# Redesigning a nanobody against a type II secretion system protein

The target is a type II secretion system protein from Verrucomicrobiales, and the sequence used here may represent only one domain of it.

Target sequence: MTLIGMSMFAVSGYREWQRGSEAARVLRMVYNAQRTYLAEHPTESVSSLTATKVIPYLSDNSSVMPTAIAIDGSDLTVKVSVSPPVLVDDDGNDYDPSGDTDDGLWDVGG

The binder was a nanobody, a single antibody variable domain of 114 residues.

Starting sequence: QVQLQESGGGLVQAGGSLRLSCAASGSISSSDPMGWYRQAPGKQREFVAISQGSSAKYAGSVKGRFTISRDNAKNTVYLQMNSLEPEDTAVYYCNVDKGSREYWGQGTQVTVSA

Predicted complex (target, then binder):
């Protein structure tokens, strides 16, 4: 497998890396909020989580669930009913363009 | 089954204060989070404050100005809103988190004039 497009897309590659890295930071904050909520509600499962339940536990004191940006600049929302949390597109499909859930780009990382 | 009734909204000048109340009917534990969200026209609903047990959490935009308190004997949560700003204008909703089920009130209008 060749390293396709890295040198040919240096400017767009930086923007995409920036978006993926920022998305990962958002997901890590939400992940910590999920863990805090579940620790305080030990009989609840991840599947019962909603944005309403998680928002009060965000470390930045945000009043809304944060969003992230896809490679193409479109908005992504956080799916909080799985752990670690994932990003979804407008159709509700999971979004991780790298395909590697541990690389820290549009995922929580390792 | 839980029903929530908000009260205490109204019109107030900037710098003023209001106290909102939310009375819950039905079975509520002190460990069930109760709190407040708000929604201004054209904006998404925003977290304001939540009370659970002896703990309280606040959105950054209201921290230091708003205080949530709770009377577990009356199943009632209060929101004391001080130093009100026009940006606080919204419908304020009470919420109770009963695990997998969330309950919401009908909302009470708060309007802060410049």
């Amino acid at each position: 497998m060749t390293l396709i497009g890295m040198s040919m897309f240096a400017v767009s590659g930086y923007r995409e890396w920036q978006r993926g890295s920022e998305a990962a930071r958002v997901l890590r904050m939400v992940y910590n909020a999920q863990r805090t909520y579940l620790a305080e509600h030990p009989t609840e499962s991840v599947s019962s989580l909603t944005a309403t339940k998680v928002i009060p536990y965000l470390s930045d004191n945000s009043s809304v669930m944060p969003t992230a940006i896809a490679i193409d600049g479109s908005d992504l929302t956080v799916k909080v009913s799985v752990s670690p949390p994932v990003l979804v597109d407008d159709d509700g499909n999971d979004y991780d363009p790298s395909g590697d859930t541990d690389d820290g780009l549009w995922d929580v990382g390792g | 089954q839980v029903q929530l009734q908000e009260s205490g909204g109204g019109l107030v000048q900037a710098g003023g204060s209001l106290r909102l109340s939310c009375a819950a009917s039905g079975s509520i534990s002190s460990s069930d989070p109760m709190g407040w969200y708000r929604q201004a026209p054209g904006k998404q609903r925003e977290f304001v404050a939540i009370s659970q047990g002896s703990s309280a959490k606040y959105a950054g935009s209201v921290k230091g100005r708003f205080t949530i308190s709770r009377d577990n004997a009356k199943n009632t949560v209060y929101l004391q809103m001080n130093s009100l700003e026009p940006e606080d204008t919204a419908v304020y909703y009470c919420n109770v988190d009963k695990g997998s089920r969330e309950y919401w009130g009908q909302g009470t209008q708060v309007t802060v004039s410049a």

Residues are numbered sequentially along each chain, not by an antibody numbering scheme. All structures and outcomes described here were computed, and none was measured in an experiment.

The site on the target combined helical residues, including Tyr37, Glu40, Thr52, Lys53, Ile55, Pro56 and Tyr57, with loop residues, including His41, Glu44, Thr50 and the stretch from Asn61 to Val64. The starting nanobody met this surface with its three complementarity-determining regions (CDRs) and part of its framework. In each round, a script made one change to the best design so far, called the reference, and the variant was compared with it.

## Round 1: S100T

S100T, in the binder's CDR3, was predicted to weaken binding severely. Ser100 had only grazed the target's Ser48 and Lys53, yet the threonine variant could not be placed on the target with confidence. Threonine adds a methyl group and branches close to the backbone, which may have disturbed the loop, but such slight contacts did not explain so large a loss.

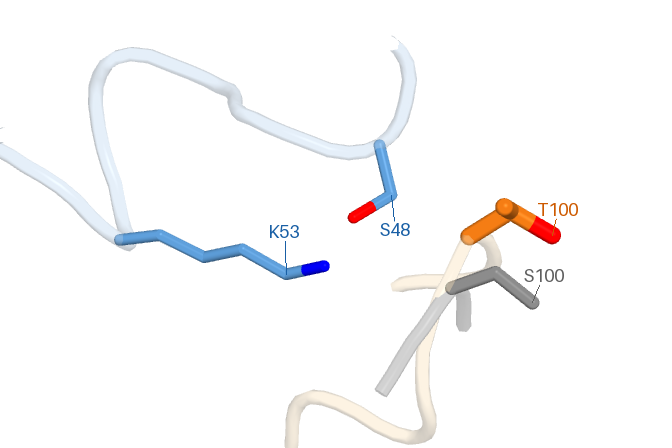
S100T beside target Ser48 and Lys53, with the old side chain in gray, the new one in orange and the target's residues in blue. Dashes in these pictures mark polar contacts in a single prediction; the description keeps to bonds found in a majority of the models.

## Round 2: G99E

With G99E, also in CDR3, predicted affinity stayed about level. The backbone of Gly99 had formed a hydrogen bond to the target's Lys53, whereas glutamate made no lasting contact, and the binder shifted on the site. Its Pro33 now rested against Lys53, and its Gln52 exchanged a hydrogen bond to the target's Tyr57 for bonds to Tyr37 and Glu44. Contacts with the target's Asn61 and Ser63 were also lost. Gains and losses apparently balanced, and the reference was retained.

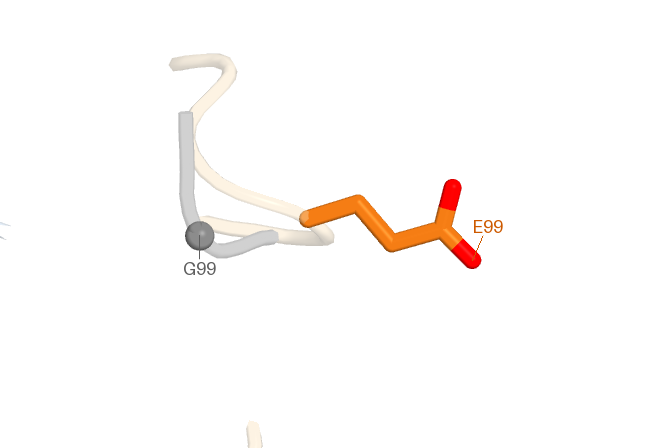
G99E with the old binder laid onto the new pose and no target residue close enough to be drawn.

## Round 3: G99R

Placing arginine at the same position, G99R, scored far below the reference. Where glycine had bonded to the target's Lys53, the variant had no reliable binding arrangement. Repulsion between arginine and that lysine was conceivable, but there were no dependable contacts from which to establish a cause.

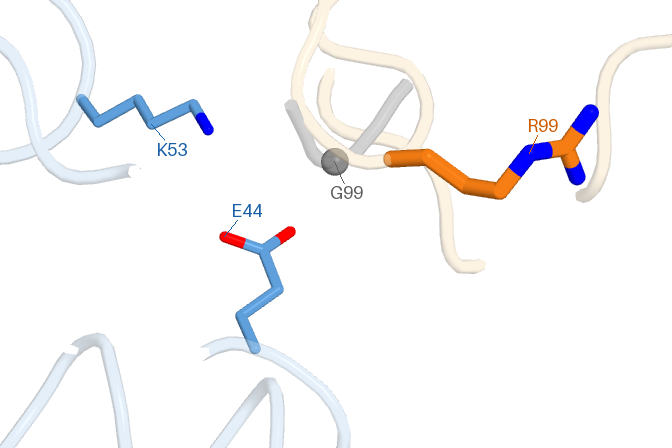
G99R laid onto the earlier design's pose, near target Glu44 and Lys53.

## Round 4: E102L

Predicted affinity fell sharply with E102L in CDR3. Glu102 had hydrogen-bonded to the target's Thr50 and lain against Thr50, Thr52 and Lys53. With leucine, the complex could no longer be modelled convincingly. Leucine cannot form side-chain hydrogen bonds, so the result suggested that this polar patch needed a polar partner.

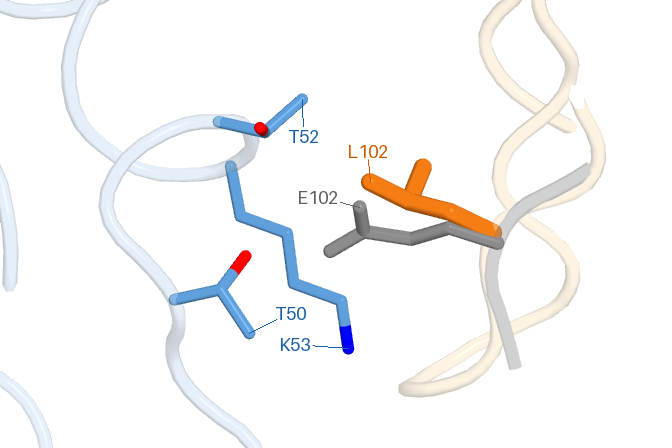
E102L laid onto the earlier design's pose, with target Thr50, Thr52 and Lys53.

## Round 5: Q52W

The CDR2 change Q52W scored about the same as the reference and was not kept. Gln52 had hydrogen-bonded to the target's His41 and Tyr57. Tryptophan instead bonded to Glu40 and leaned on Tyr57. Elsewhere, the binder's Ser100 gained a backbone hydrogen bond to the target's Glu44, and its Asp97 no longer lay close to that like-charged residue, while its Lys57 lost its packing against Tyr57. The position evidently had room for a large ring, but the exchange brought no net benefit.

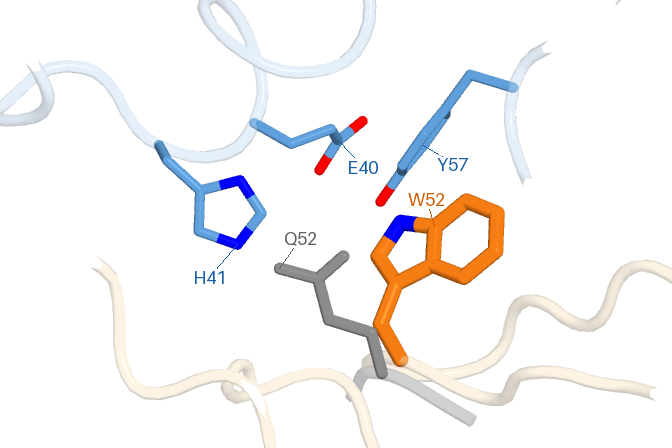
Q52W among target Glu40, His41 and Tyr57.

## Round 6: A59R

A59R, in CDR2, underperformed by a wide margin in silico. The methyl group of Ala59 had sat against the target's Ser63, and arginine left the binder without a credible placement. The neighboring binder residues Phe47 and Gly60 formed backbone-to-backbone hydrogen bonds with the same target loop, so a long side chain may have obstructed this close approach.

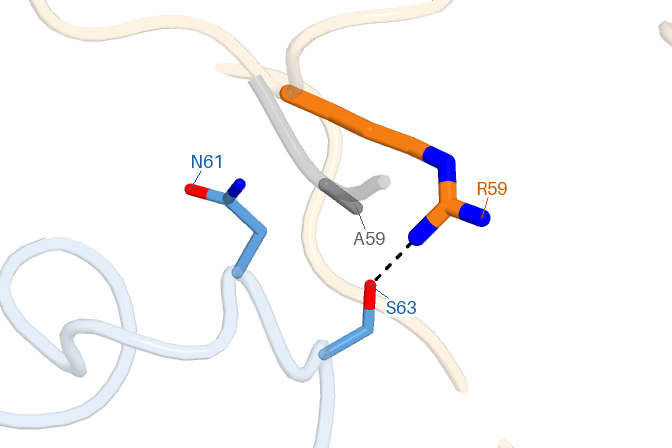
A59R next to target Asn61 and Ser63.

## Round 7: I50W

Another CDR2 change, I50W, was predicted to weaken binding greatly. Ile50 had made a nonpolar contact with the ring of the target's Pro56, but no trustworthy complex emerged with tryptophan. Both side chains are hydrophobic, so the likelier problem was the size and shape of the rigid indole ring.

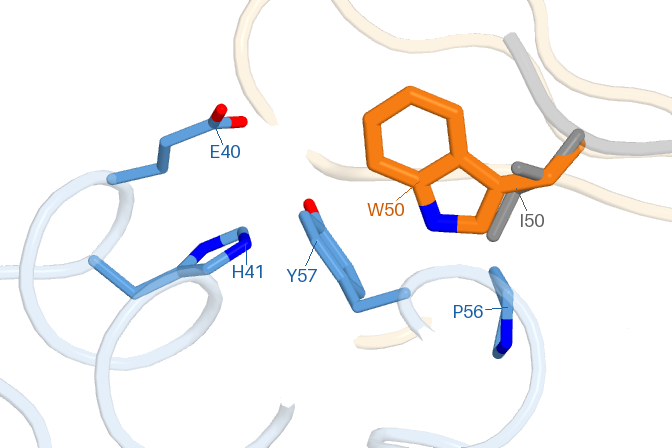
I50W with target Glu40, His41, Pro56 and Tyr57.

## Round 8: P33R

In CDR1, P33R scored well below the reference. Pro33 had rested against the target's His41, whereas the position of the arginine variant on the target was uncertain. A long, positively charged side chain may have been hard to accommodate near His41 and Lys53.

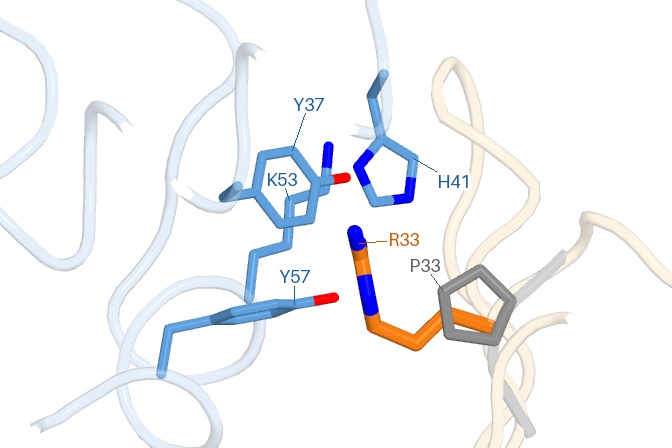
P33R laid onto the earlier design's pose, with target Tyr37, His41, Lys53 and Tyr57.

## Round 9: Q52H

Q52H, in CDR2, was predicted to strengthen binding and became the reference. Histidine gave up glutamine's hydrogen bonds to the target's His41 and Tyr57, bonded to Glu40 instead, and packed against both Glu40 and His41. Tryptophan had also reached Glu40 without improving the design, so that bond alone was probably insufficient. The smaller imidazole ring appeared to combine the bond with a better fit.

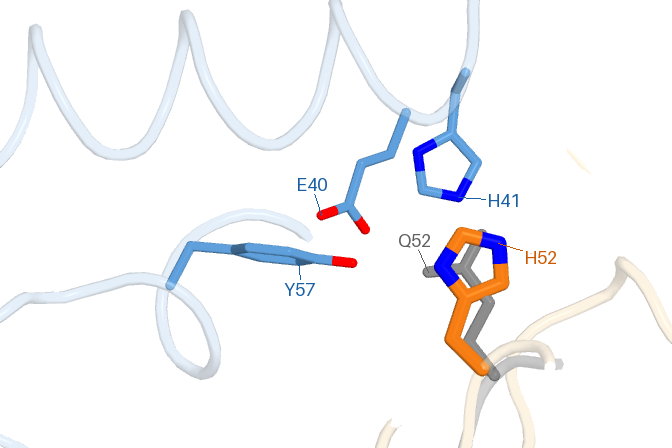
Q52H among target Glu40, His41 and Tyr57.

## Round 10: A59R

On the reference carrying His52, A59R caused a steep fall in predicted affinity. As before, alanine's contact with the target's Ser63 gave way to a complex that could not be modelled reliably. The improvement at binder position 52 had apparently done nothing to relieve crowding at this loop.

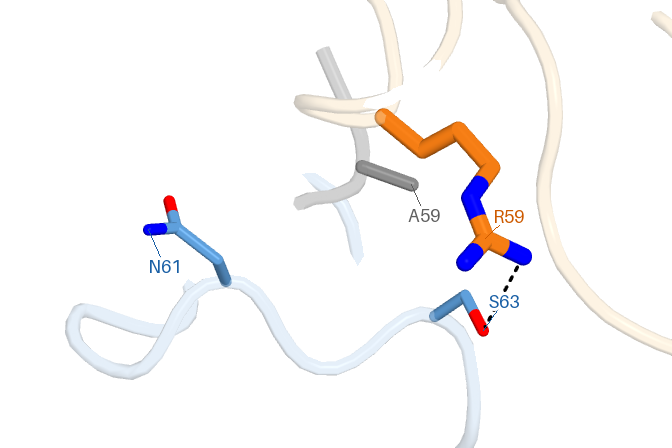
A59R in the His52 design, next to target Asn61 and Ser63.

## Round 11: P33N

The CDR1 change P33N outperformed the reference in silico and was carried forward with His52. Proline had only packed against the target's His41, whereas asparagine hydrogen-bonded to Tyr57, a partner the binder's Gln52 had once engaged. The binder's Ser100 also gained a backbone bond to the target's Glu44, and its Asp97 was no longer close to that acid. Since both of those shifts had accompanied Q52W without benefit, the bond from the short, neutral amide was the more plausible source of the gain.

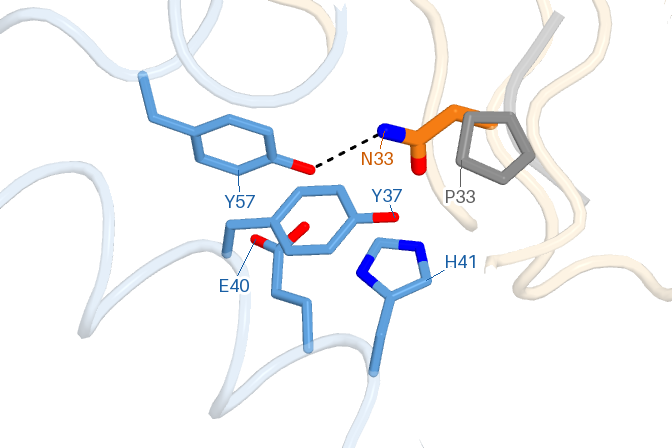
P33N with target Tyr37, Glu40, His41 and Tyr57.

## Round 12: S31N

S31N, also in CDR1, left predicted affinity essentially unchanged and was not adopted. Serine and asparagine each merely brushed the target's His41. At the edge of the interface, one small polar side chain seemed as suitable as another.

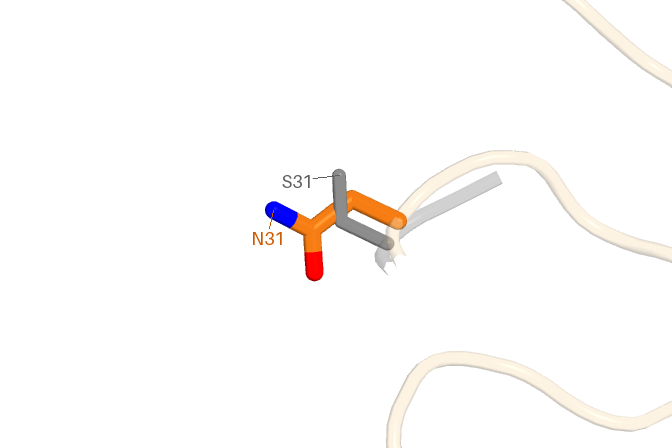
S31N, with no target residue close enough to be drawn.

## Round 13: D97N

Predicted affinity rose with D97N in CDR3, and this variant became the reference. Asp97 had hydrogen-bonded to the target's Tyr37 and packed against Tyr37 and Lys53, while asparagine made only slight contact with either. The backbone bond to Lys53 passed from the binder's Gly99 to Ser100, which lost its bond to the target's Glu44.

These contacts did not account for the gain. Asparagine has nearly the shape of aspartate but no charge, so it may have cost less to remove from water or been better tolerated near the target's acidic residues. The salt bridge between Asp97 and Lys53 in the starting design had already dropped out before this change.

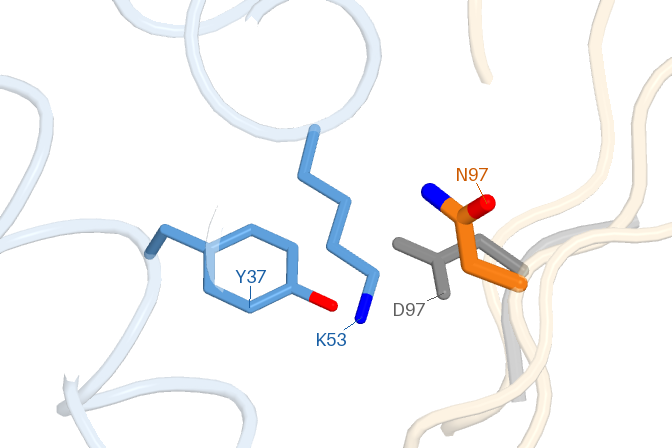
D97N beside target Tyr37 and Lys53.

## Round 14: G99K

G99K scored on a par with the reference, which kept its glycine. By now this CDR3 residue only skimmed the target's Tyr37, Glu44 and Lys53, and lysine likewise skimmed Glu44 and Lys53 without forming a salt bridge. Its tolerance argued against positive charge as a general explanation for the G99R result, although the two changes were made on different references.

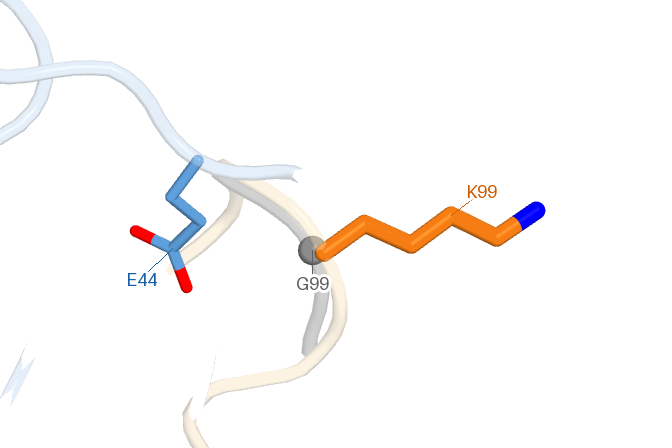
G99K near target Glu44.

## Round 15: S31N

On the reference carrying Asn97, S31N neither raised nor lowered predicted affinity appreciably. Both side chains again made only glancing contact with the target's His41, consistent with a peripheral role for this CDR1 position. Serine remained.

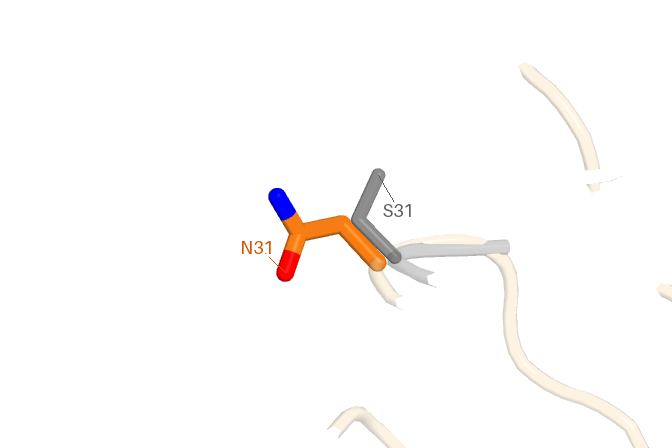
S31N in the Asn97 design, with no target residue close enough to be drawn.

## Round 16: I50K

The CDR2 variant I50K underperformed markedly in silico. Lysine preserved isoleucine's contact with the target's Pro56 and added both packing and a hydrogen bond with Tyr57, while the binder's Lys57 gained contact with Pro56. The added contacts did not explain the loss, but partly burying a charge against these rings may have cost more than they returned. Together with I50W, the result suggested a need for a compact, nonpolar side chain.

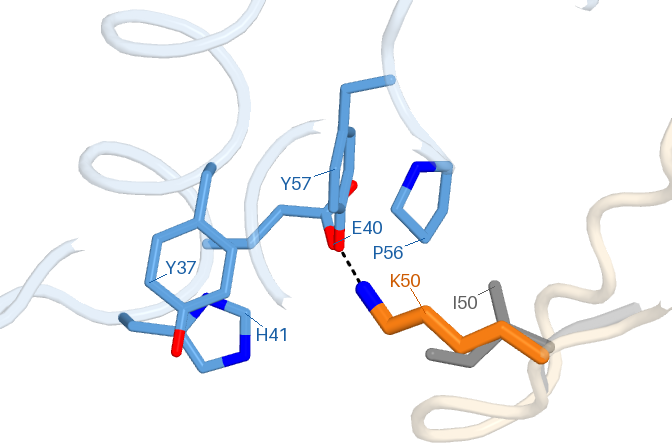
I50K with target Tyr37, Glu40, His41, Pro56 and Tyr57.

## Round 17: N97P

N97P, in CDR3, performed much like the reference in silico and was not kept. Asparagine had lain loosely by the target's Tyr37 and Lys53, whereas proline packed against Lys53. The backbone bond to that lysine returned from the binder's Ser100 to Gly99, and its Glu102 lost its packing there. That two such different uncharged residues scored alike supported the inference that removing aspartate's charge had mattered more than adding an amide.

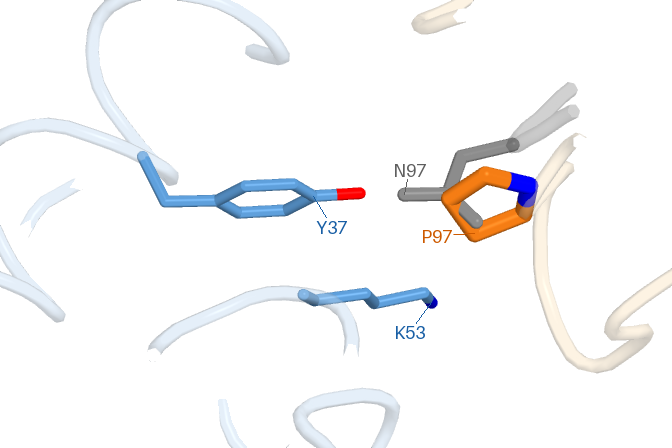
N97P beside target Tyr37 and Lys53.

## The final design

The best design was the reference from round 13, which combined Q52H, P33N and D97N. It scored far above the starting nanobody, and its interface was predicted with confidence.

Final sequence: QVQLQESGGGLVQAGGSLRLSCAASGSISSSDNMGWYRQAPGKQREFVAISHGSSAKYAGSVKGRFTISRDNAKNTVYLQMNSLEPEDTAVYYCNVNKGSREYWGQGTQVTVSA

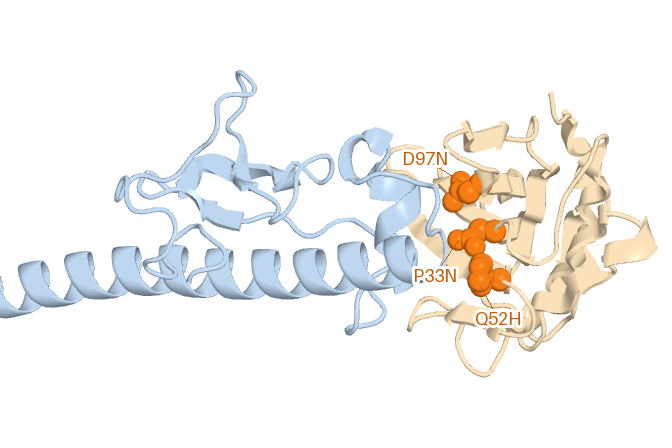
The whole final complex, with the target in pale blue, the binder in pale orange and the side chains that differ from the start as orange spheres.

## What the predictions favor at this site

The predictions favored compact side chains capable of hydrogen bonding opposite the target's Glu40, His41 and Tyr57. In the final model, the binder's His52 bonded to and packed against Glu40, while its Asn33 bonded to both His41 and Tyr57. They also favored nonpolar Ile50 against the target's Pro56, small Ala59 against Ser63, and polar Glu102 against Thr50, Thr52 and Lys53. In CDR3, an uncharged residue was preferred at position 97, and serine at position 100, whose backbone bonded to the target's Lys53.

The framework supplied much of the remaining interface, although its importance was never tested by substitution. The binder's Tyr37 and Trp104 met the target's Thr52, its Phe47 covered Ile55, Pro56 and Ser63, and its Gln44, Glu46 and Gly60 lay along the loop from Asn61 to Val64.

The predictions disfavored arginine at binder positions 33, 59 and 99, tryptophan or lysine at 50, threonine at 100 and leucine at 102. Asparagine at 31 and glutamate or lysine at 99 were tolerated but offered nothing. Overall, the models appeared to reward side chains whose size and charge suited their surroundings more than those that simply added contacts.